Side-chain swaps in a minibinder against a pyrin domain-containing protein

The target is a pyrin domain-containing protein from Cyprinoidei.

Target sequence: MAFVSEHLLAALDDLDTDKLKRFKWHLKNHYCVSSAALEKADAPDTVDLMRKRFGPEEAVKIMVEILRKMNQNHVAEQLEDKHKQGQAECSTTDPAPDGAESKPIEGKLSVQRNTNII

Starting binder: NKSDRKLIRIFKRYIKYAKKLVKNGGDKDFFDLLERVIIRRAKGNPKLAKKFLKKLKELKKKLK

Every structure here, and every gain, loss or tie in binding, is a computed estimate rather than a measurement.

The first variant makes two swaps in the starting binder, our baseline: K16W and L34V. Lys16 on helix 1 forms a salt bridge with the target's Asp42, and Leu34 on helix 2 grazes the target's Leu9 and Pro44. Predicted affinity decreases sharply, and no reliable pose emerges. Losing a charge pair or shrinking a hydrophobic side chain could each be responsible.

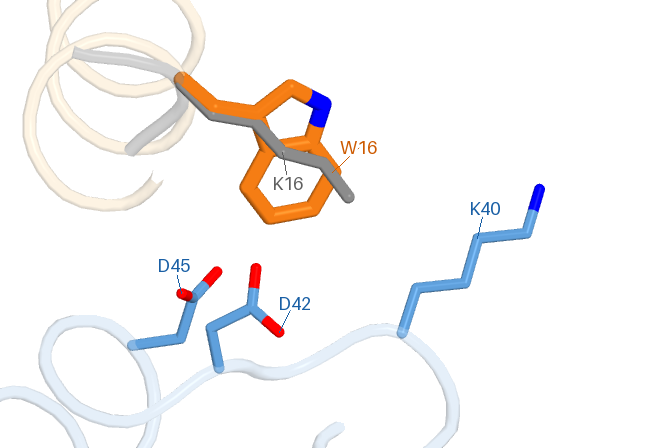
K16W overlaid on the baseline pose, with the old side chain gray, the new one orange, and the target's Lys40, Asp42 and Asp45 blue. These views use one predicted model apiece and draw its polar contacts as dashes; a bond that most other predictions lack is treated as absent in the text.

Next come Y14V, L21A, L33Y and R36K. On the target, Tyr14 lies against Leu9 and Pro44 and hydrogen-bonds to Asp13, Leu21 skims Asp48, Leu33 contacts Ser5 and Glu6, and Arg36 pairs with Glu6. Predicted binding is greatly reduced, with no dependable placement. Valine has neither tyrosine's reach nor its hydroxyl, making Y14V one plausible cause.

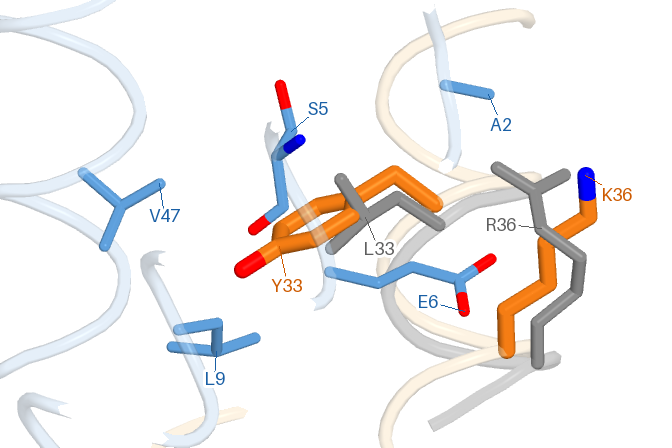
L33Y and R36K overlaid on the baseline pose, near target residues Ser5, Glu6 and Leu9.

I10R, Y17R, R36Y and V37Y change both interface helices. Ile10 rests on the target's Asp13, and Tyr17 covers its Pro44, Asp45 and Asp48, hydrogen-bonding to the last. Arg36 meets its Glu6, and Val37 its Glu6 and Leu9. Predicted affinity decreases. The binder shifts, with Arg10 and Arg17 pairing with the target's Asp42 and Asp45 and both new tyrosines reaching its Leu9. The new salt bridges apparently fail to repay the lost contacts.

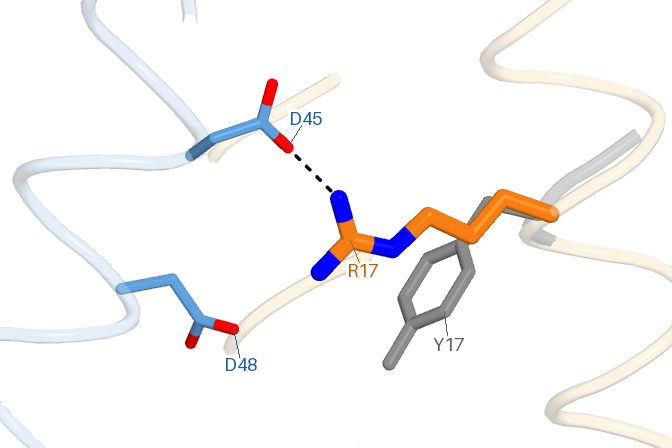
Y17R beside the target's Asp45 and Asp48, with the baseline binder overlaid on the variant's pose.

The following variant combines D4R, R13Q, Y17F and F30M. Asp4 has no lasting contact, Arg13 leans on the target's Asp42 and Pro44, Tyr17 hydrogen-bonds to its Asp48, and Phe30 sits against its Pro44, Asp48 and Arg51. Predicted binding is essentially unchanged, and the baseline stays. Phe17 preserves the ring's packing and Gln13 still meets the target's Asp42, while Met30 makes only faint contact. Gains and losses may be cancelling.

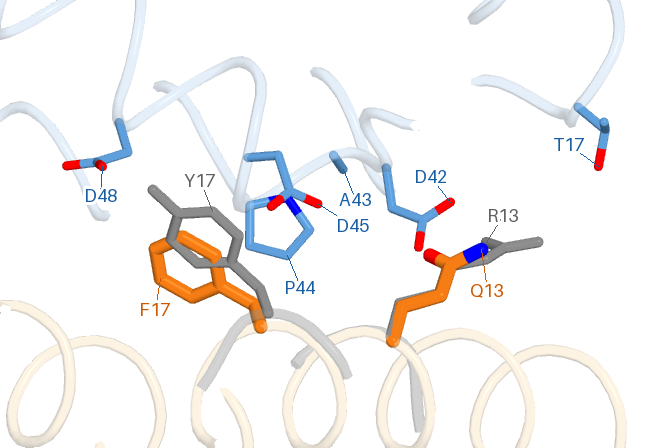
Y17F and R13Q with the target's Asp42, Pro44, Asp45 and Asp48.

Now take K6H, I10A, K20Y and D27R. Lys6 and Lys20 pair with the target's Asp14 and Asp45, Ile10 touches its Asp13, and the loop residue Asp27 pairs with its Arg51 and Lys52. There is a large decrease in predicted affinity and no convincing pose. Removing favorable charges while aiming an arginine at a positive patch probably spoils the electrostatic match.

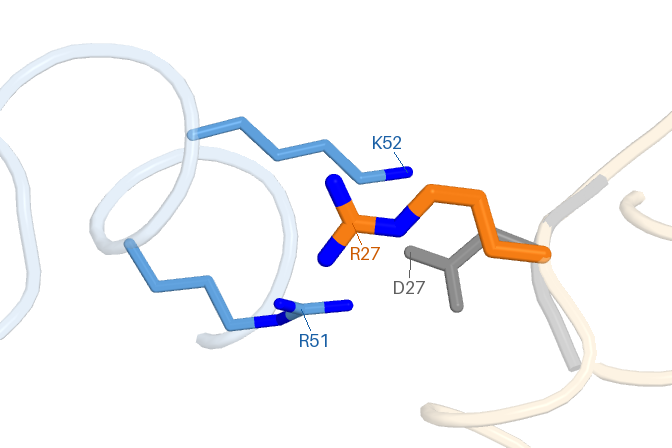
D27R overlaid on the baseline pose, beside the target's Arg51 and Lys52.

K6R and Y17F alter the binder's salt bridge to target Asp14 and its hydrogen bond to target Asp48. Predicted binding is reduced. Arg6 keeps the bridge and adds a hydrogen bond to the target's Asp13 backbone, while Phe17 keeps only the packing. The binder's Arg36 also lets go of the target's Glu6, so the cost cannot be pinned on either swap.

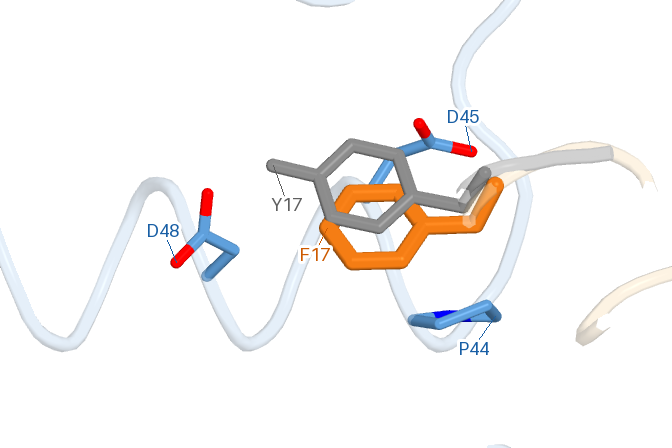
Y17F against the target's Pro44, Asp45 and Asp48.

L21A, on its own, shortens a helix 1 leucine that just reaches the target's Asp48. Predicted affinity decreases. Ala21 makes no lasting contact, the binder shifts, and its Arg13 and Tyr14 both leave the target's Pro44. The leucine may help position the helix, something its meager target contact would not reveal.

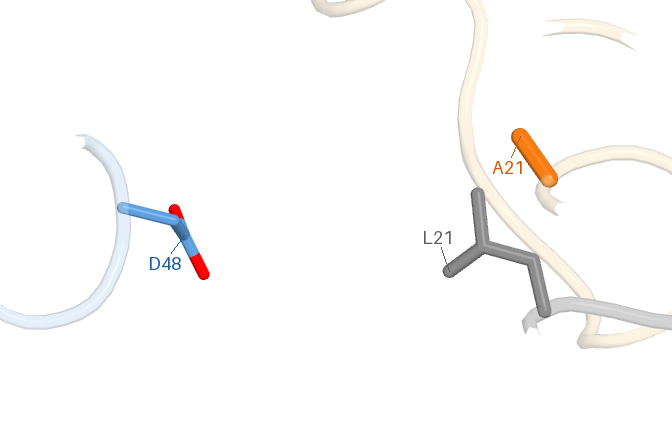
L21A near the target's Asp48.

Y14T, K20N, F30H and R36L replace the binder's two rings flanking target Pro44, along with its partners for target Asp45 and Glu6. Predicted binding is heavily reduced, and the binder has no trustworthy pose. Giving up hydrophobic surface and salt bridges together likely leaves too little to hold it.

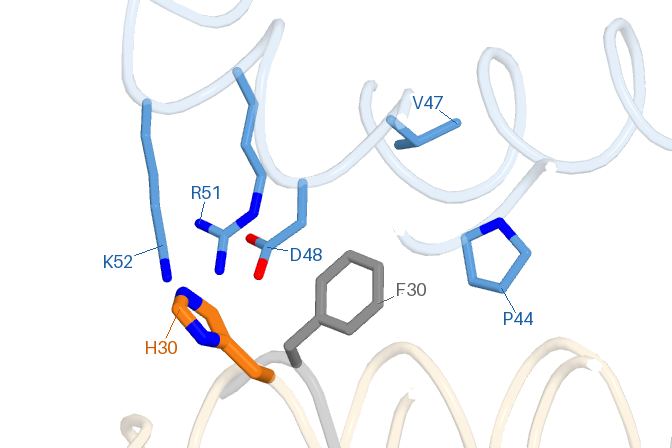
F30H overlaid on the baseline pose, near the target's Pro44, Val47, Asp48 and Arg51.

L34F changes only the helix 2 leucine that grazes the target's Leu9 and Pro44. Predicted affinity increases, and this becomes the baseline. Phe34 sits firmly against both residues, and the binder's Leu33 now reaches Leu9 too, although some contacts elsewhere fade. The ring seems to fill a hydrophobic gap that leucine left partly open.

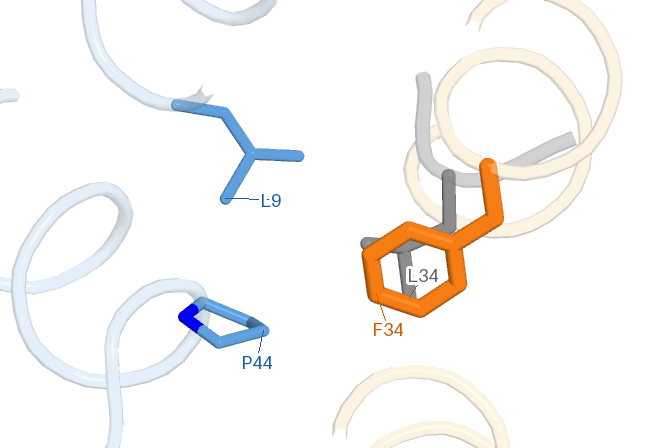
L34F with the target's Leu9 and Pro44.

On that background come I10Y, K16E, F34Y and R41Q. Ile10 contacts the target's Asp13, Phe34 its Leu9 and Pro44, and Lys16 and Arg41 pair with its Asp42 and Asp14. Predicted affinity decreases steeply, leaving no credible pose. Glu16 would face a like charge and Tyr34 would bring a hydroxyl into a nonpolar patch, but their effects are not separable.

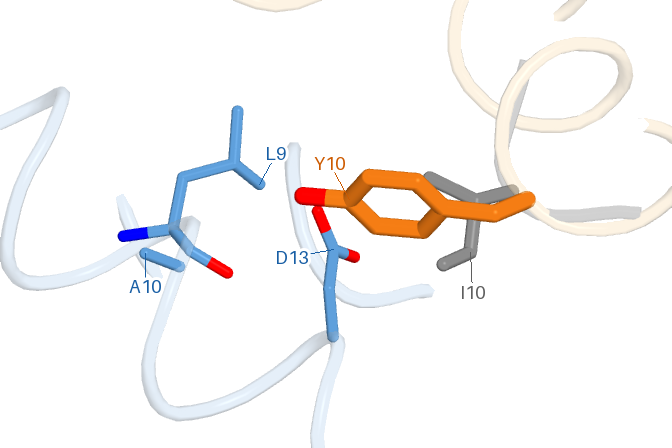
I10Y overlaid on the baseline pose, near the target's Leu9, Ala10 and Asp13.

Another variant brings together Y17F, D29E, D32I and L33V. Tyr17 hydrogen-bonds to the target's Asp48, Asp29 and Asp32 on helix 2 make no regular contact, and Leu33 lies over the target's Ser5, Glu6 and Leu9. Predicted binding is improved, and all four swaps join the baseline. Glu29, Ile32 and Val33 gather around the target's Phe3, while Phe17 keeps the ring's packing. Covering Phe3 is the likely benefit, since Y17F has also appeared in a tie and a loss.

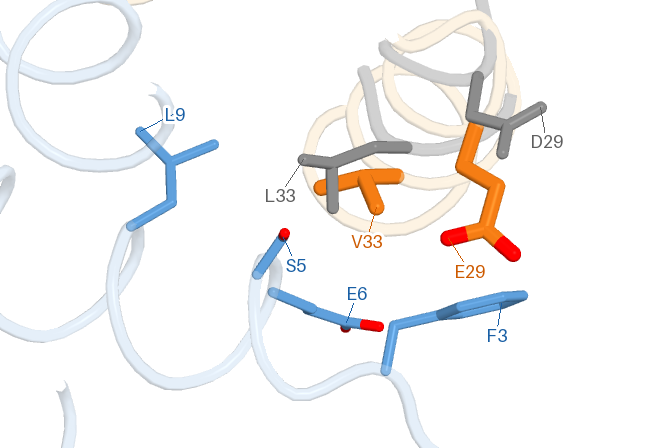
L33V and D29E with the target's Phe3, Ser5, Glu6 and Leu9.

V33K, R36K, V37K and R40L all fall on helix 2. Val33 and Arg36 touch the target's Phe3 and Glu6, Val37 touches its Glu6, and Arg40 lies near its similarly charged Lys82. The result is a large decrease in predicted affinity, without a reliable pose. Despite the acidic Glu6 nearby, lysines may be costly to bury where valines fitted.

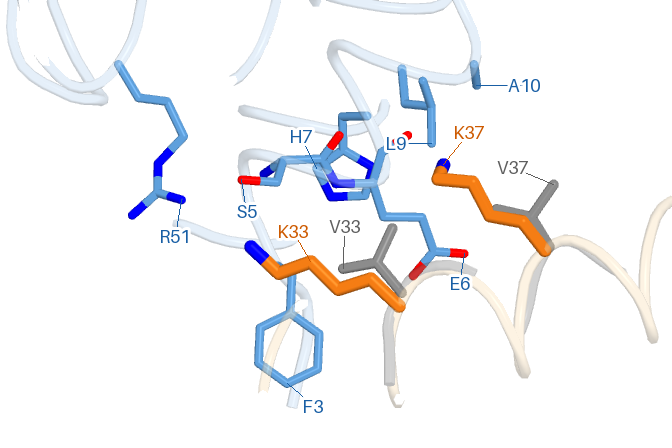
V33K and V37K overlaid on the baseline pose, near the target's Phe3, Ser5, Glu6 and Leu9.

R13A and F30H replace an arginine resting on the target's Asp42 and a ring lying across its Ser5, Val47 and Asp48. Predicted binding is strongly reduced, and placement becomes uncertain. Alanine probably cannot reach Asp42, and the smaller, more polar histidine may suit Val47 poorly.

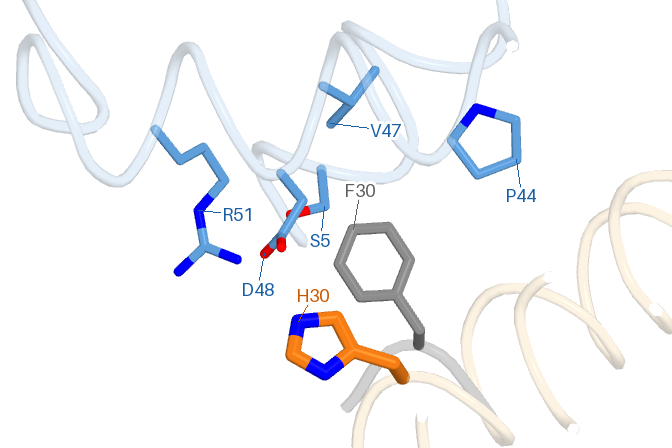
F30H overlaid on the baseline pose, among the target's Ser5, Val47, Asp48 and Arg51.

Then come K6L, D27K, F30W and F34S. Lys6 now only brushes the target's Asp13 and Asp14, Asp27 pairs with its Arg51, and Phe30 and Phe34 cover its Val47, Leu9 and Pro44. Predicted affinity decreases markedly. The binder adopts a different pose, with Trp30 and Ser34 by the target's Cys32 and Arg53. Changing both rings and reversing a charge presumably destroys the original fit.

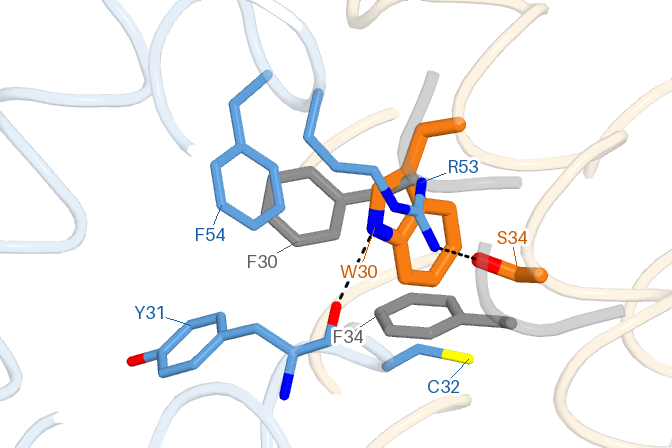
F30W and F34S near the target's Tyr31, Cys32, Arg53 and Phe54, with the baseline binder overlaid on the variant's pose.

V33I and F34I keep two neighbors hydrophobic. Val33 meets the target's Phe3, Ser5 and Glu6, and Phe34 its Leu9 and Pro44. Predicted binding is reduced by a wide margin. Ile33 trades the target's Phe3 for Ala2, and Ile34 has no lasting target contact. Shape evidently matters as well as hydrophobicity here.

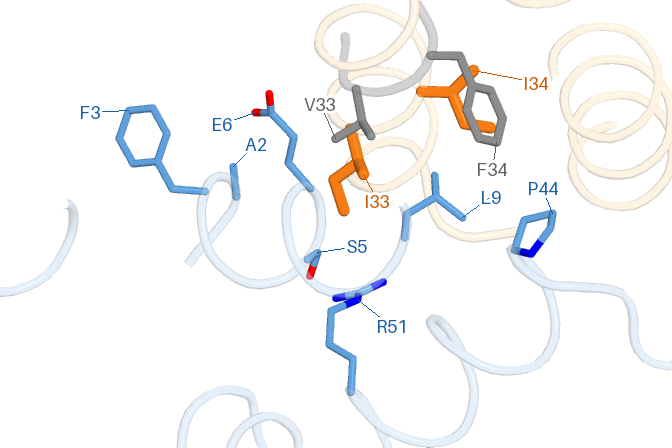
V33I and F34I with the target's Ala2, Phe3, Leu9 and Pro44.

R13N, E29F, F30W and F34W follow. Arg13 touches the target's Asp42, Glu29 its Phe3, Phe30 its Ser5, Val47 and Asp48, and Phe34 its Leu9 and Pro44. Predicted affinity decreases substantially. Asn13 loses contact, Phe29 turns to the target's Ala2, Ser5 and Arg51, and Trp30 keeps the old partners. Trp34 hardly meets its patch, suggesting that a larger ring seats poorly.

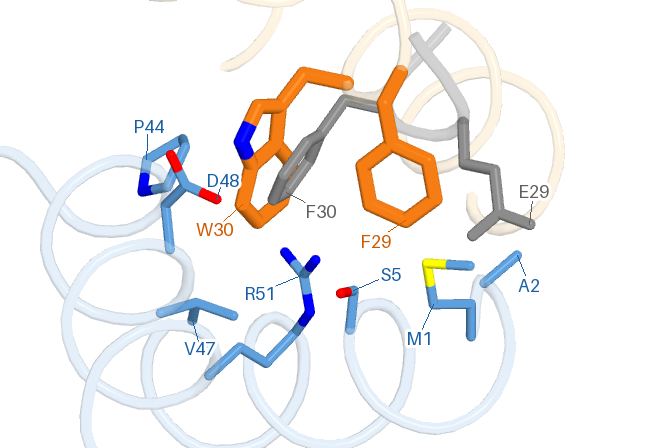
F30W and E29F near the target's Ala2, Ser5, Val47, Asp48 and Arg51.

K6R is paired with V37S. Lys6 brushes the target's Asp13 and Asp14, and Val37 contacts its Glu6. Predicted affinity increases, and both swaps enter the baseline. Arg6 hydrogen-bonds to the backbone of both aspartates, while Ser37 lightly touches Asp13. The binder's Glu29 gains bonds to target Ser5 and Arg51, and its Arg41 to the target's Ala10 backbone. This polar network may explain the gain, but K6R was part of an earlier loss, so context seems to matter.

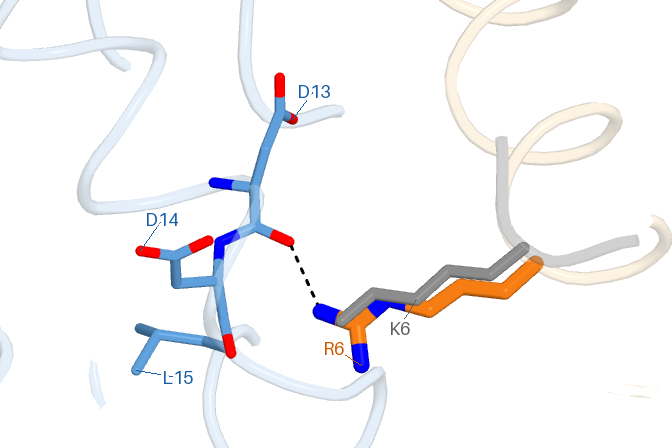
K6R with the target's Asp13, Asp14 and Leu15.

F30M alone replaces the ring on the target's Ser5, Val47 and Asp48. Predicted binding is greatly reduced. Met30 makes only glancing contacts, and the binder's Glu29 and Ile32 come off the target's Phe3. The same swap was tolerated in an earlier group, so either its companions compensated or the ring matters more now that the binder engages Phe3.

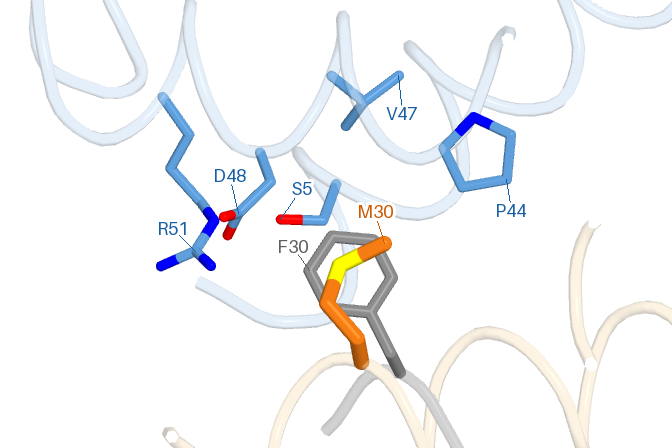
F30M among the target's Ser5, Pro44, Val47, Asp48 and Arg51.

K54R changes a helix 3 lysine with no lasting target contact. Predicted binding is effectively unchanged, and the baseline stays. Arg54 also remains clear of the target, as expected for a conservative swap away from the interface.

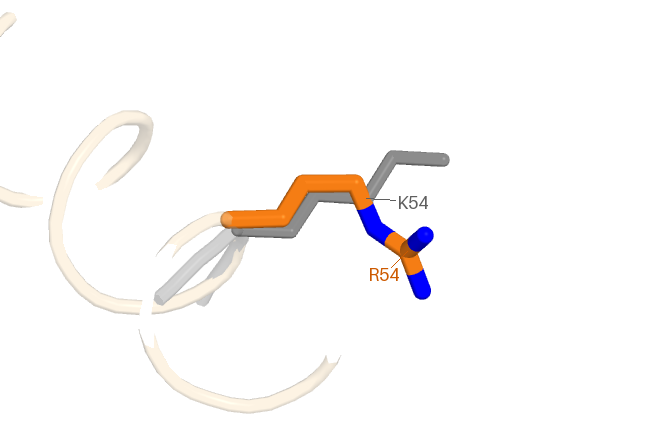
K54R, with no target residue close enough to draw.

The best design carries K6R, Y17F, D29E, D32I, L33V, L34F and V37S. It has a confidently modelled interface and far higher predicted affinity than the start.

Final binder: NKSDRRLIRIFKRYIKFAKKLVKNGGDKEFFIVFERSIIRRAKGNPKLAKKFLKKLKELKKKLK

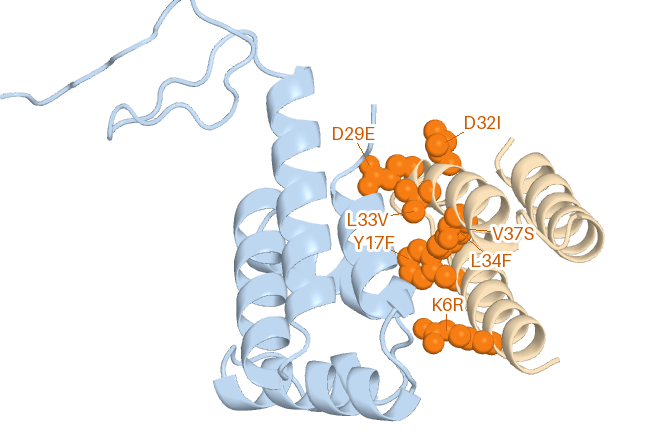
The final complex, with the target pale blue, the binder pale orange, and side chains that differ from the start as orange spheres.

For this target, the predictions favor well-fitted aromatic rings surrounded by matched charges. The firmest evidence, from single swaps, supports binder Phe34 on the target's Leu9 and Pro44, and binder Phe30 on its Ser5, Val47 and Asp48. Tyr14 and Phe17 add rings around the target's Pro44, Glu29, Ile32 and Val33 cover its Phe3, and Leu21 is worth keeping despite its slight contact.

Around these, the models favor positive binder residues facing the target's acids: Arg6 and Arg41 by Asp13 and Asp14, Arg13 and Lys16 by Asp42, Lys20 by Asp45, and Arg36 and Arg40 by Glu6. The target's Arg51 takes the binder's Asp27 and Glu29. These preferences are less certain, since those positions changed only in groups. With the same caution, avoid reversing these charges, shrinking Tyr14, putting lysines at binder positions 33 and 37, or replacing either helix 2 phenylalanine with something smaller, bulkier or more polar.